# Nanobody variants against staphylococcal TRAP

The target was the signal transduction protein TRAP from Staphylococcus.

Target sequence: MFITEVAFSTNKENEDRLYNKAKKNLAELNDNVKGLIDAEVWTKSKADEVEYVIVSKWQEKKDFQTWVARPEHVEEHKEMNKKIKSGESEPSPFKKVLKQYSVVEF

Starting nanobody (the binder), numbered sequentially along its chain: QVQLVESGGGLVRPGGSLRLSCAASGSDGLLLLMGWYRQAPGKQRELVARIFLPGTTDYADSVKGRFTISRDNAKNAVYLQMNSLKPEDTAVYYCNAFFWFNEDSDYWGQGTQVTVSS

Predicted structure:
């Protein structure tokens, strides 16, 4: 089994945007995703910062790699980057961290 | 900062072979996609071949059966083996790398010239 944590953080004034992003991302992790075992969202608040972590559990690392590298996802990000560079869209206010884990069997 | 280092271009006769290499460095992000684009004078840049993290490949119709893309995930490197080269393959070839979790996740090399001529 393989686990990913996709952590997003931002200042508190952007919390509603982050909440909606986490909700959307969790909805994409549904029963039709090959090799997905489970997904949930964790939250943590600090004085001036909020963090939402999308946690997903996979049968194999390759199932996660196939999902995250799916063409429609990659093209969506490339298109958004073009809009940001042209000034048509604002940069994301979110900091992102990916952590990846193999499950240890004792 | 991300750097893409390209190599392997040059001058070759029709029917010859070249191998392009590109290595990415300077990012802790997840390298989801690497590929090669080309641009001939007066034309738009076009996709030649791309390879996704799990190993799935995509080729332009004009190069299928002649070109092979591969990647080394440990080195963050991509390779393009170009066989049976034709004059119409003459272009500047650009390495492209897409990292997840970096701002401006899409990075380009400086280009390497490939010239196929008698």
């Amino acid at each position: 089994m393989f686990i990913t944590e996709v952590a997003f953080s931002t200042n508190k004034e952007n919390e509603d945007r982050l909440y909606n992003k986490a909700k959307k991302n969790l909805a994409e992790l549904n029963d039709n995703v090959k090799g997905l075992i489970d997904a949930e969202v964790w939250t943590k608040s600090k004085a001036d910062e909020v963090e939402y972590v999308i946690v997903s559990k996979w049968q194999e690392k390759k199932d996660f790699q196939t999902w995250v590298a799916r063409p429609e996802h990659v093209e969506e990000h490339k298109e958004m980057n073009k809009k940001i560079k042209s000034g048509e869209s604002e940069p994301s206010p979110f900091k992102k961290v990916l952590k990846q884990y193999s499950v240890v069997e004792f | 900062q991300v750097q893409l280092v390209e190599s392997g271009g040059g001058l070759v006769r029709p029917g010859g072979s070249l191998r392009l290499s590109c290595a990415a460095s300077g990012s802790d992000g997840l390298l989801l996609l690497m590929g090669w684009y080309r641009q001939a004078p007066g034309k738009q840049r076009e996709l030649v071949a791309r390879i996704f993290l799990p190993g799935t490949t995509d080729y332009a119709d004009s190069v299928k059966g002649r070109f092979t893309i591969s990647r080394d995930n440990a080195k963050n490197a991509v390779y393009l083996q170009m066989n049976s080269l034709k004059p119409e393959d003459t272009a500047v070839y650009y390495c492209n790398a897409f990292f997840w979790f970096n701002e401006d996740s899409d990075y380009w090399g400086q280009g390497t010239q490939v010239t196929v001529s008698s």

All structures were modelled, and every effect on binding comes from a calculation rather than an experiment.

## P54Y

With P54Y in the binder's CDR2, the variant was predicted to bind much worse than the starting design, which served as the initial template. Proline had rested against the target's helical T66 and A69. The tyrosine variant could not be placed reliably, possibly because its large ring did not fit against that surface.

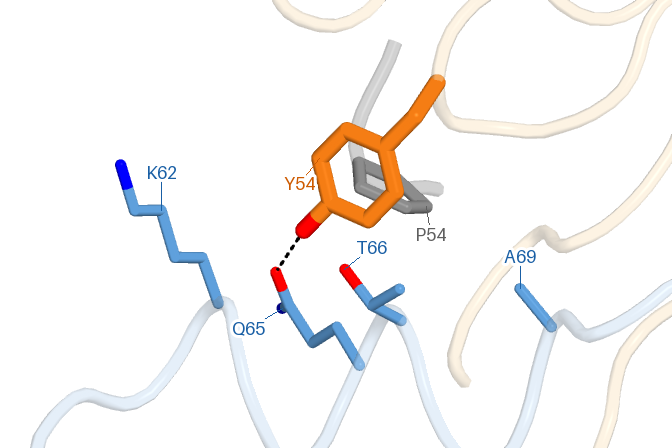
Binder edit P54Y beside target K62, Q65, T66 and A69, with the old side chain in gray, the new one in orange and target residues in blue. Here and below, any dashes link polar atoms that lie close in one sampled model; only those that persist from model to model count as bonds in the text.

## L33F/F52V

Combining L33F in CDR1 with F52V in CDR2 gave a much poorer predicted binder. In the template, L33 only grazed target V74, while F52 lay against P71 and V74. No dependable binding geometry emerged for the variant. Added bulk at 33, loss of the ring at 52, or both could have been responsible.

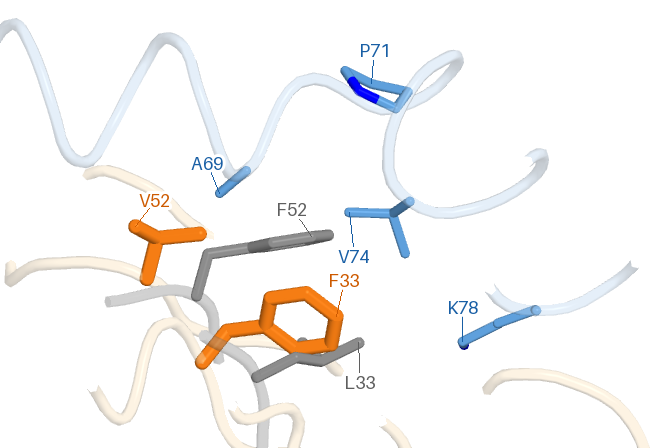
Binder edits L33F/F52V with target A69, P71, V74 and K78.

## F52Y

F52Y left predicted binding essentially unchanged, and the template kept F52. Tyrosine covered target P71 and V74 just as phenylalanine had. The shared aromatic ring probably did the work on this nonpolar patch, with the hydroxyl adding little.

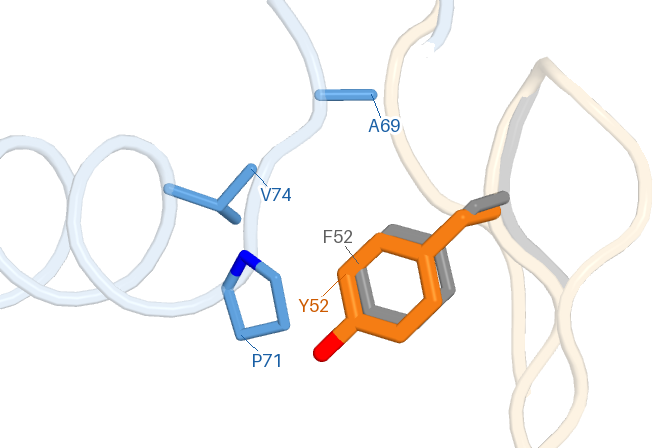
Binder edit F52Y with target A69, P71 and V74.

## P54H/F101Q

The P54H/F101Q variant was predicted to bind about as well as the template and was not retained. Histidine preserved proline's contacts with target T66 and A69. In CDR3, glutamine gave up phenylalanine's packing against the target's strand residues V6, K96 and L98, but formed a backbone hydrogen bond with K96. The edits may each have been neutral or may have offset one another.

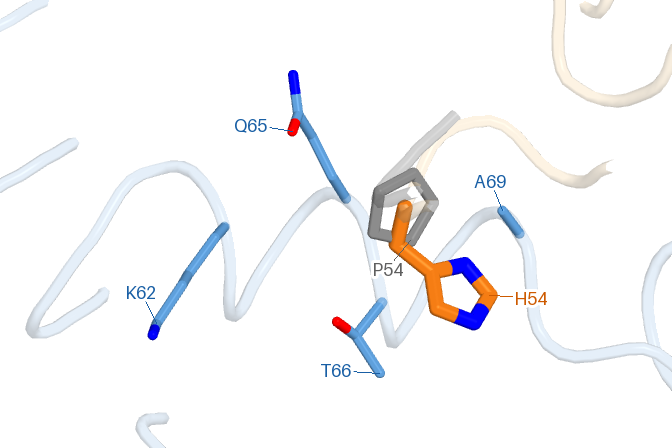
Binder edit P54H with target K62, Q65, T66 and A69.

## L53Q

L53Q, in CDR2, made the nanobody a poorer predicted binder. Leucine had leaned on target Q65, whereas glutamine merely brushed Q65, T66 and A69. A new contact between binder L33 and target K78 did not compensate. Although Q65 is polar, its methylene groups may be better matched by a nonpolar partner.

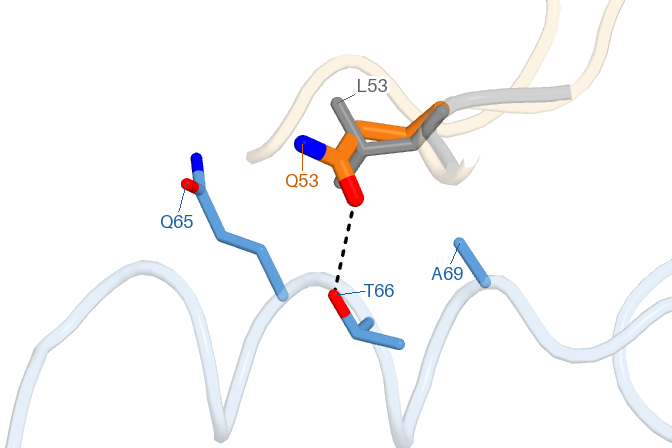
Binder edit L53Q with target Q65, T66 and A69, the old binder superimposed on the new pose.

## F101Y

Predicted binding stayed about level with F101Y, so the template kept F101. Phenylalanine's packing with target V6, K96 and L98 shrank to a faint contact between tyrosine and K96, while binder W100 gained contact with target H77. That gain may have balanced the loss.

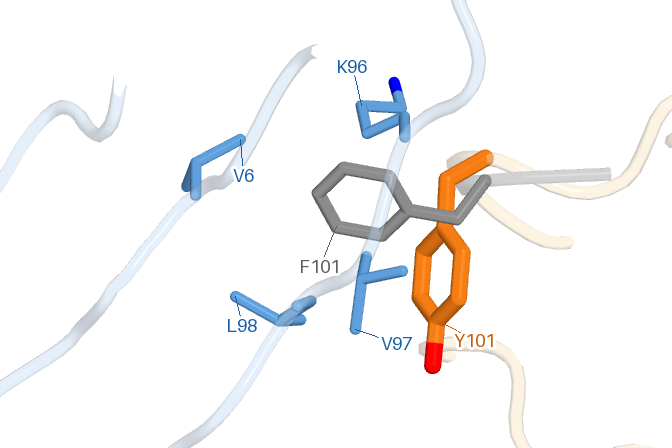
Binder edit F101Y with target V6, K96, V97 and L98.

## P54G

The P54G variant was predicted to bind better and became the template. Where proline had pressed against target T66 and A69, glycine only skimmed Q65, T66 and A69, and binder W100 picked up contact with target H77. Since direct contact at 54 decreased, the benefit may have come from relieving crowding or freeing the CDR2 backbone.

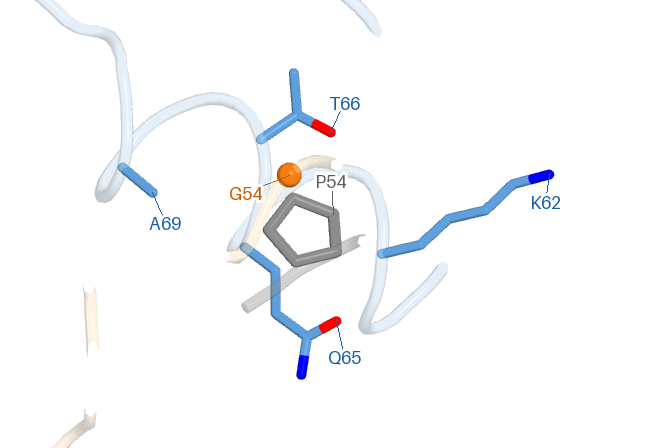
Binder edit P54G with target K62, Q65, T66 and A69.

## L32Q

Introducing L32Q into CDR1 produced a far poorer predicted binder. Leucine had sat against target A69 and V74, and with glutamine the model found no convincing complex. Neither target side chain can form hydrogen bonds, so burying an amide against them was probably costly.

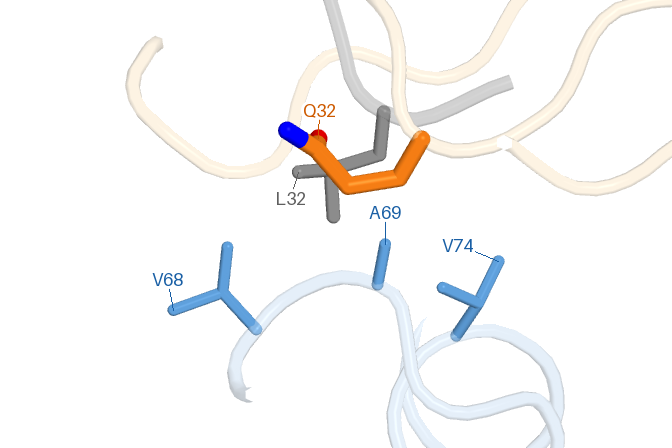
Binder edit L32Q with target V68, A69 and V74.

## W100L/N102D

The CDR3 pair W100L/N102D gave a better predicted binder, and both edits entered the template. Tryptophan had reached target V68, H73, H77 and L98, of which leucine kept only H77. Neither asparagine nor aspartate at 102 touched the target consistently. Binder S105 gained a hydrogen bond to target N81, while binder D106 lost its salt bridge to K78. These contacts did not readily explain the improvement, and neither edit could be credited alone.

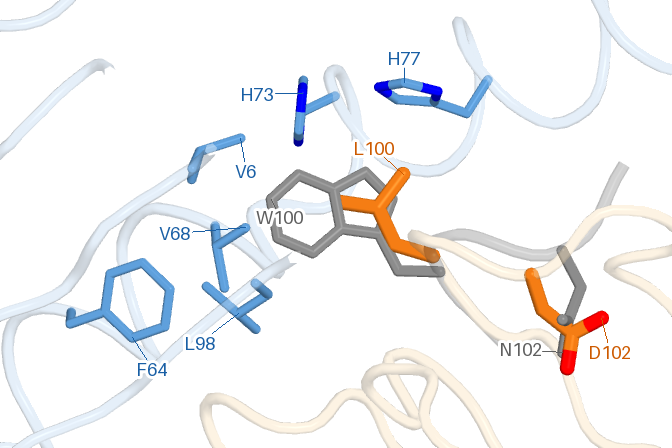
Binder edits W100L/N102D with target V6, F64, V68, H73, H77 and L98.

## L32V

With L32V, the nanobody was predicted to bind better, and this variant became the template. Valine kept leucine's contacts with target A69 and V74 but no longer reached V68. Binder L33, F101 and D102 gained contacts with target K78, V68 and V97, respectively, while binder L30 left V68 and the S105 hydrogen bond to N81 disappeared. A shorter side chain that remained nonpolar may have let the surrounding loops settle more favorably.

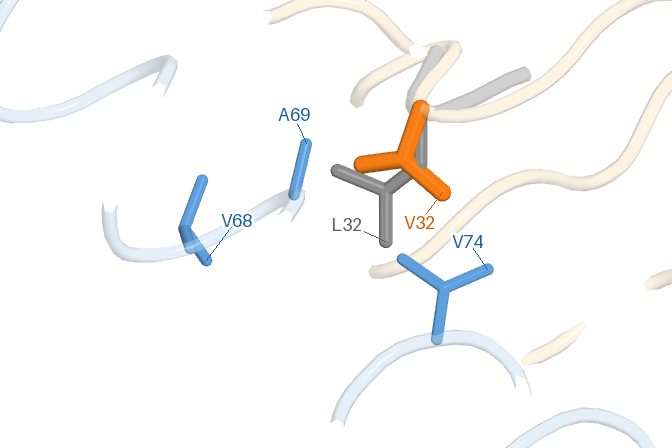
Binder edit L32V with target V68, A69 and V74.

## F98M

The F98M variant, altered in CDR3, was predicted to bind worse. Phenylalanine had spanned the target's helical V74, H77, K78 and N81, and methionine missed N81. Binder L33, D102 and D104 also lost packing against target K78, V97 and H77, respectively. The rigid ring may have supported neighboring contacts in a way the flexible chain could not.

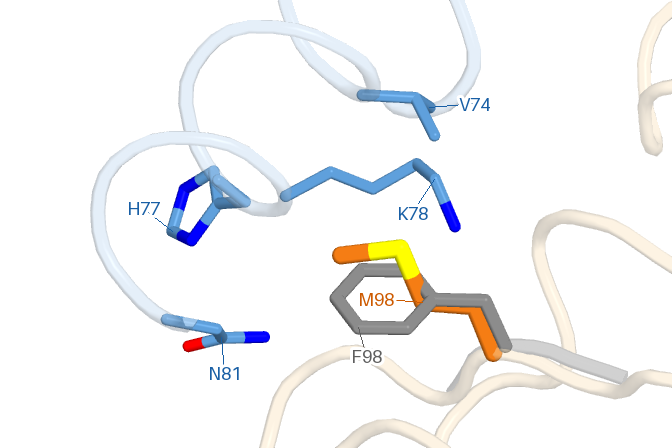
Binder edit F98M with target V74, H77, K78 and N81.

## D102S

D102S made little difference to predicted binding, and D102 stayed in the template. Aspartate had lain against target K96 and V97, whereas serine found no lasting partner. Binder F98 lost contact with target N81, and binder D104 lost its packing and hydrogen bond with H77, but binder S105 regained its hydrogen bond to N81. A negative charge at 102 therefore seemed dispensable.

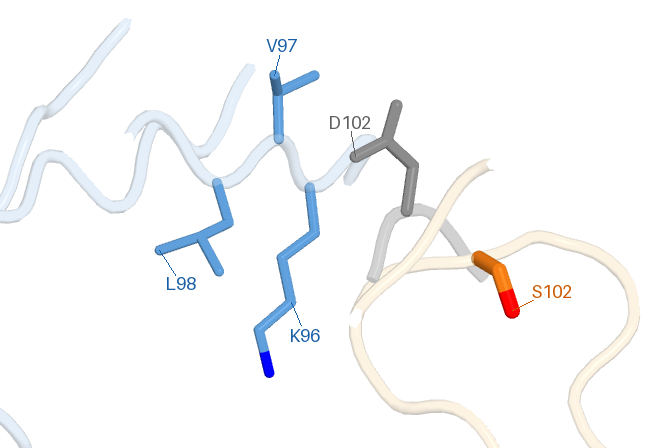
Binder edit D102S with target K96, V97 and L98.

## L53Q on the updated template

Repeated on the current template, L53Q yielded a much poorer predicted binder. Leucine's contact with target Q65 gave way to a glutamine contact with A69. Binder L30 moved from target L98 to Q65, and binder L100 and F101 gained V68 and F64, respectively. Binder D102 lost target V97, and D104 lost its hydrogen bond to H77. Changes this widespread suggested that leucine helped set how the whole nanobody sat.

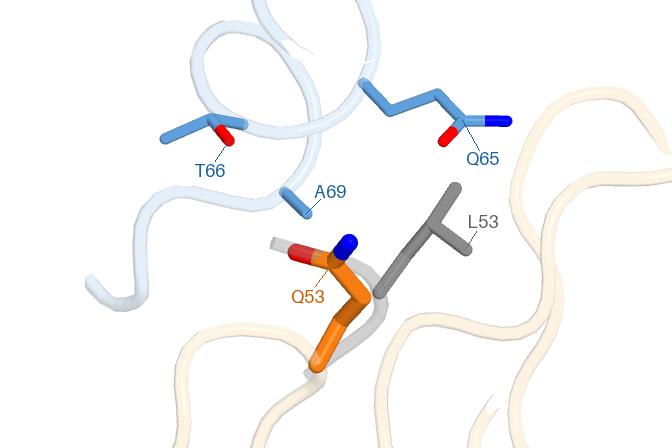
Binder edit L53Q with target Q65, T66 and A69.

## L33I/L53M

The L33I/L53M variant was predicted to bind far worse. Isoleucine kept leucine's contact with target V74 but lost K78, while methionine retained Q65 and added A69. Binder L30 gained target V68, but binder F98 lost V74 and D104 lost N81. Both edits preserved nonpolar character, so side-chain shape probably mattered, although their effects could not be separated.

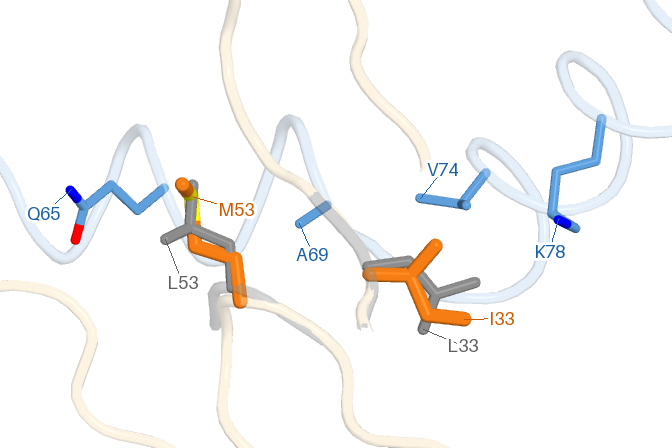
Binder edits L33I/L53M with target Q65, A69, V74 and K78.

## G54R/S105D

G54R/S105D resulted in a much poorer predicted binder. Glycine had only skimmed target K62, Q65, T66 and A69, whereas arginine pressed against Q65 and T66. In CDR3, aspartate formed a salt bridge with target K85, where serine had lacked a stable partner. Meanwhile, binder L30, F98 and D102 lost target L98, N81 and V97, respectively. Either new side chain may have shifted the nanobody at the expense of existing packing.

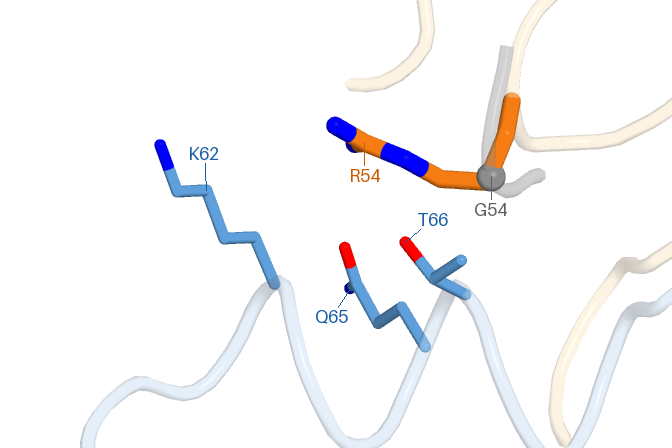
Binder edit G54R with target K62, Q65 and T66.

## T56V

With T56V in CDR2, the variant was predicted to bind much as the template did, and T56 was kept. Threonine and the similarly shaped valine both contacted target P71, suggesting that the hydroxyl contributed little.

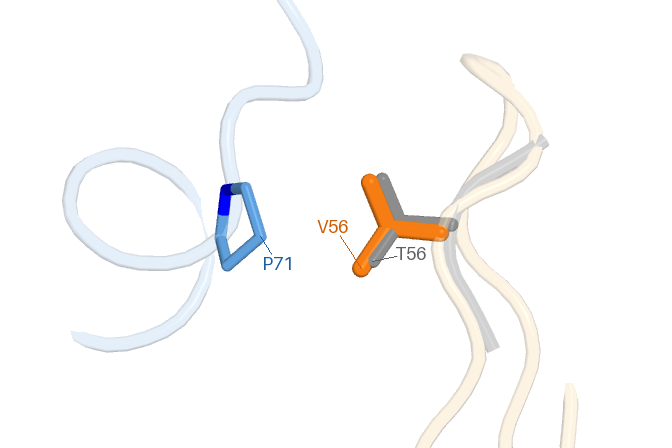
Binder edit T56V with target P71.

## The final design

The best design carried L32V/P54G/W100L/N102D. It was predicted to bind far better than the starting nanobody, and its interface was modelled with confidence.

Final sequence: QVQLVESGGGLVRPGGSLRLSCAASGSDGLLVLMGWYRQAPGKQRELVARIFLGGTTDYADSVKGRFTISRDNAKNAVYLQMNSLKPEDTAVYYCNAFFLFDEDSDYWGQGTQVTVSS

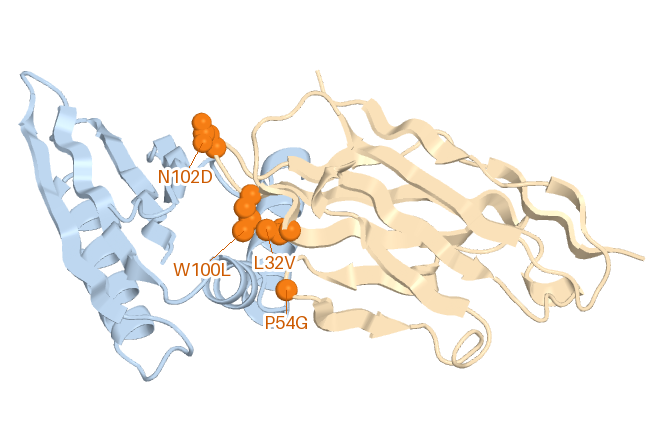
The whole final complex, with the target in pale blue, the binder in pale orange and side chains that differ from the start as orange spheres.

## What the predictions favored against TRAP

The predictions favored nonpolar side chains of suitable size against the target's helices. Target V74 was central, contacted by binder V32, L33, F52 and F98. Valine suited position 32, and phenylalanine outperformed methionine at 98. Either phenylalanine or tyrosine served at 52, over target P71 and V74. Leucine was preferred at 53, against target Q65, and glycine at 54, beside T66 and A69. Leucine at 100, against target H77, was favored only as tested, together with N102D.

Binder L30 and F101 extended the interface to the target's strands around L98. Salt bridges joined binder R50, D104 and D106 to target E75, K96 and K78, respectively, although these binder positions were never varied. Positions 56, 101 and 102 tolerated the substitutions tried.

The predictions argued against glutamine at 32 or 53 and tyrosine at 54, though histidine at 54 was tolerated alongside F101Q. They also disfavored L33F/F52V, L33I/L53M and G54R/S105D as pairs. Overall, they favored compact side chains at 32 and 54, with the ring at 98 and the leucine at 53 left in place.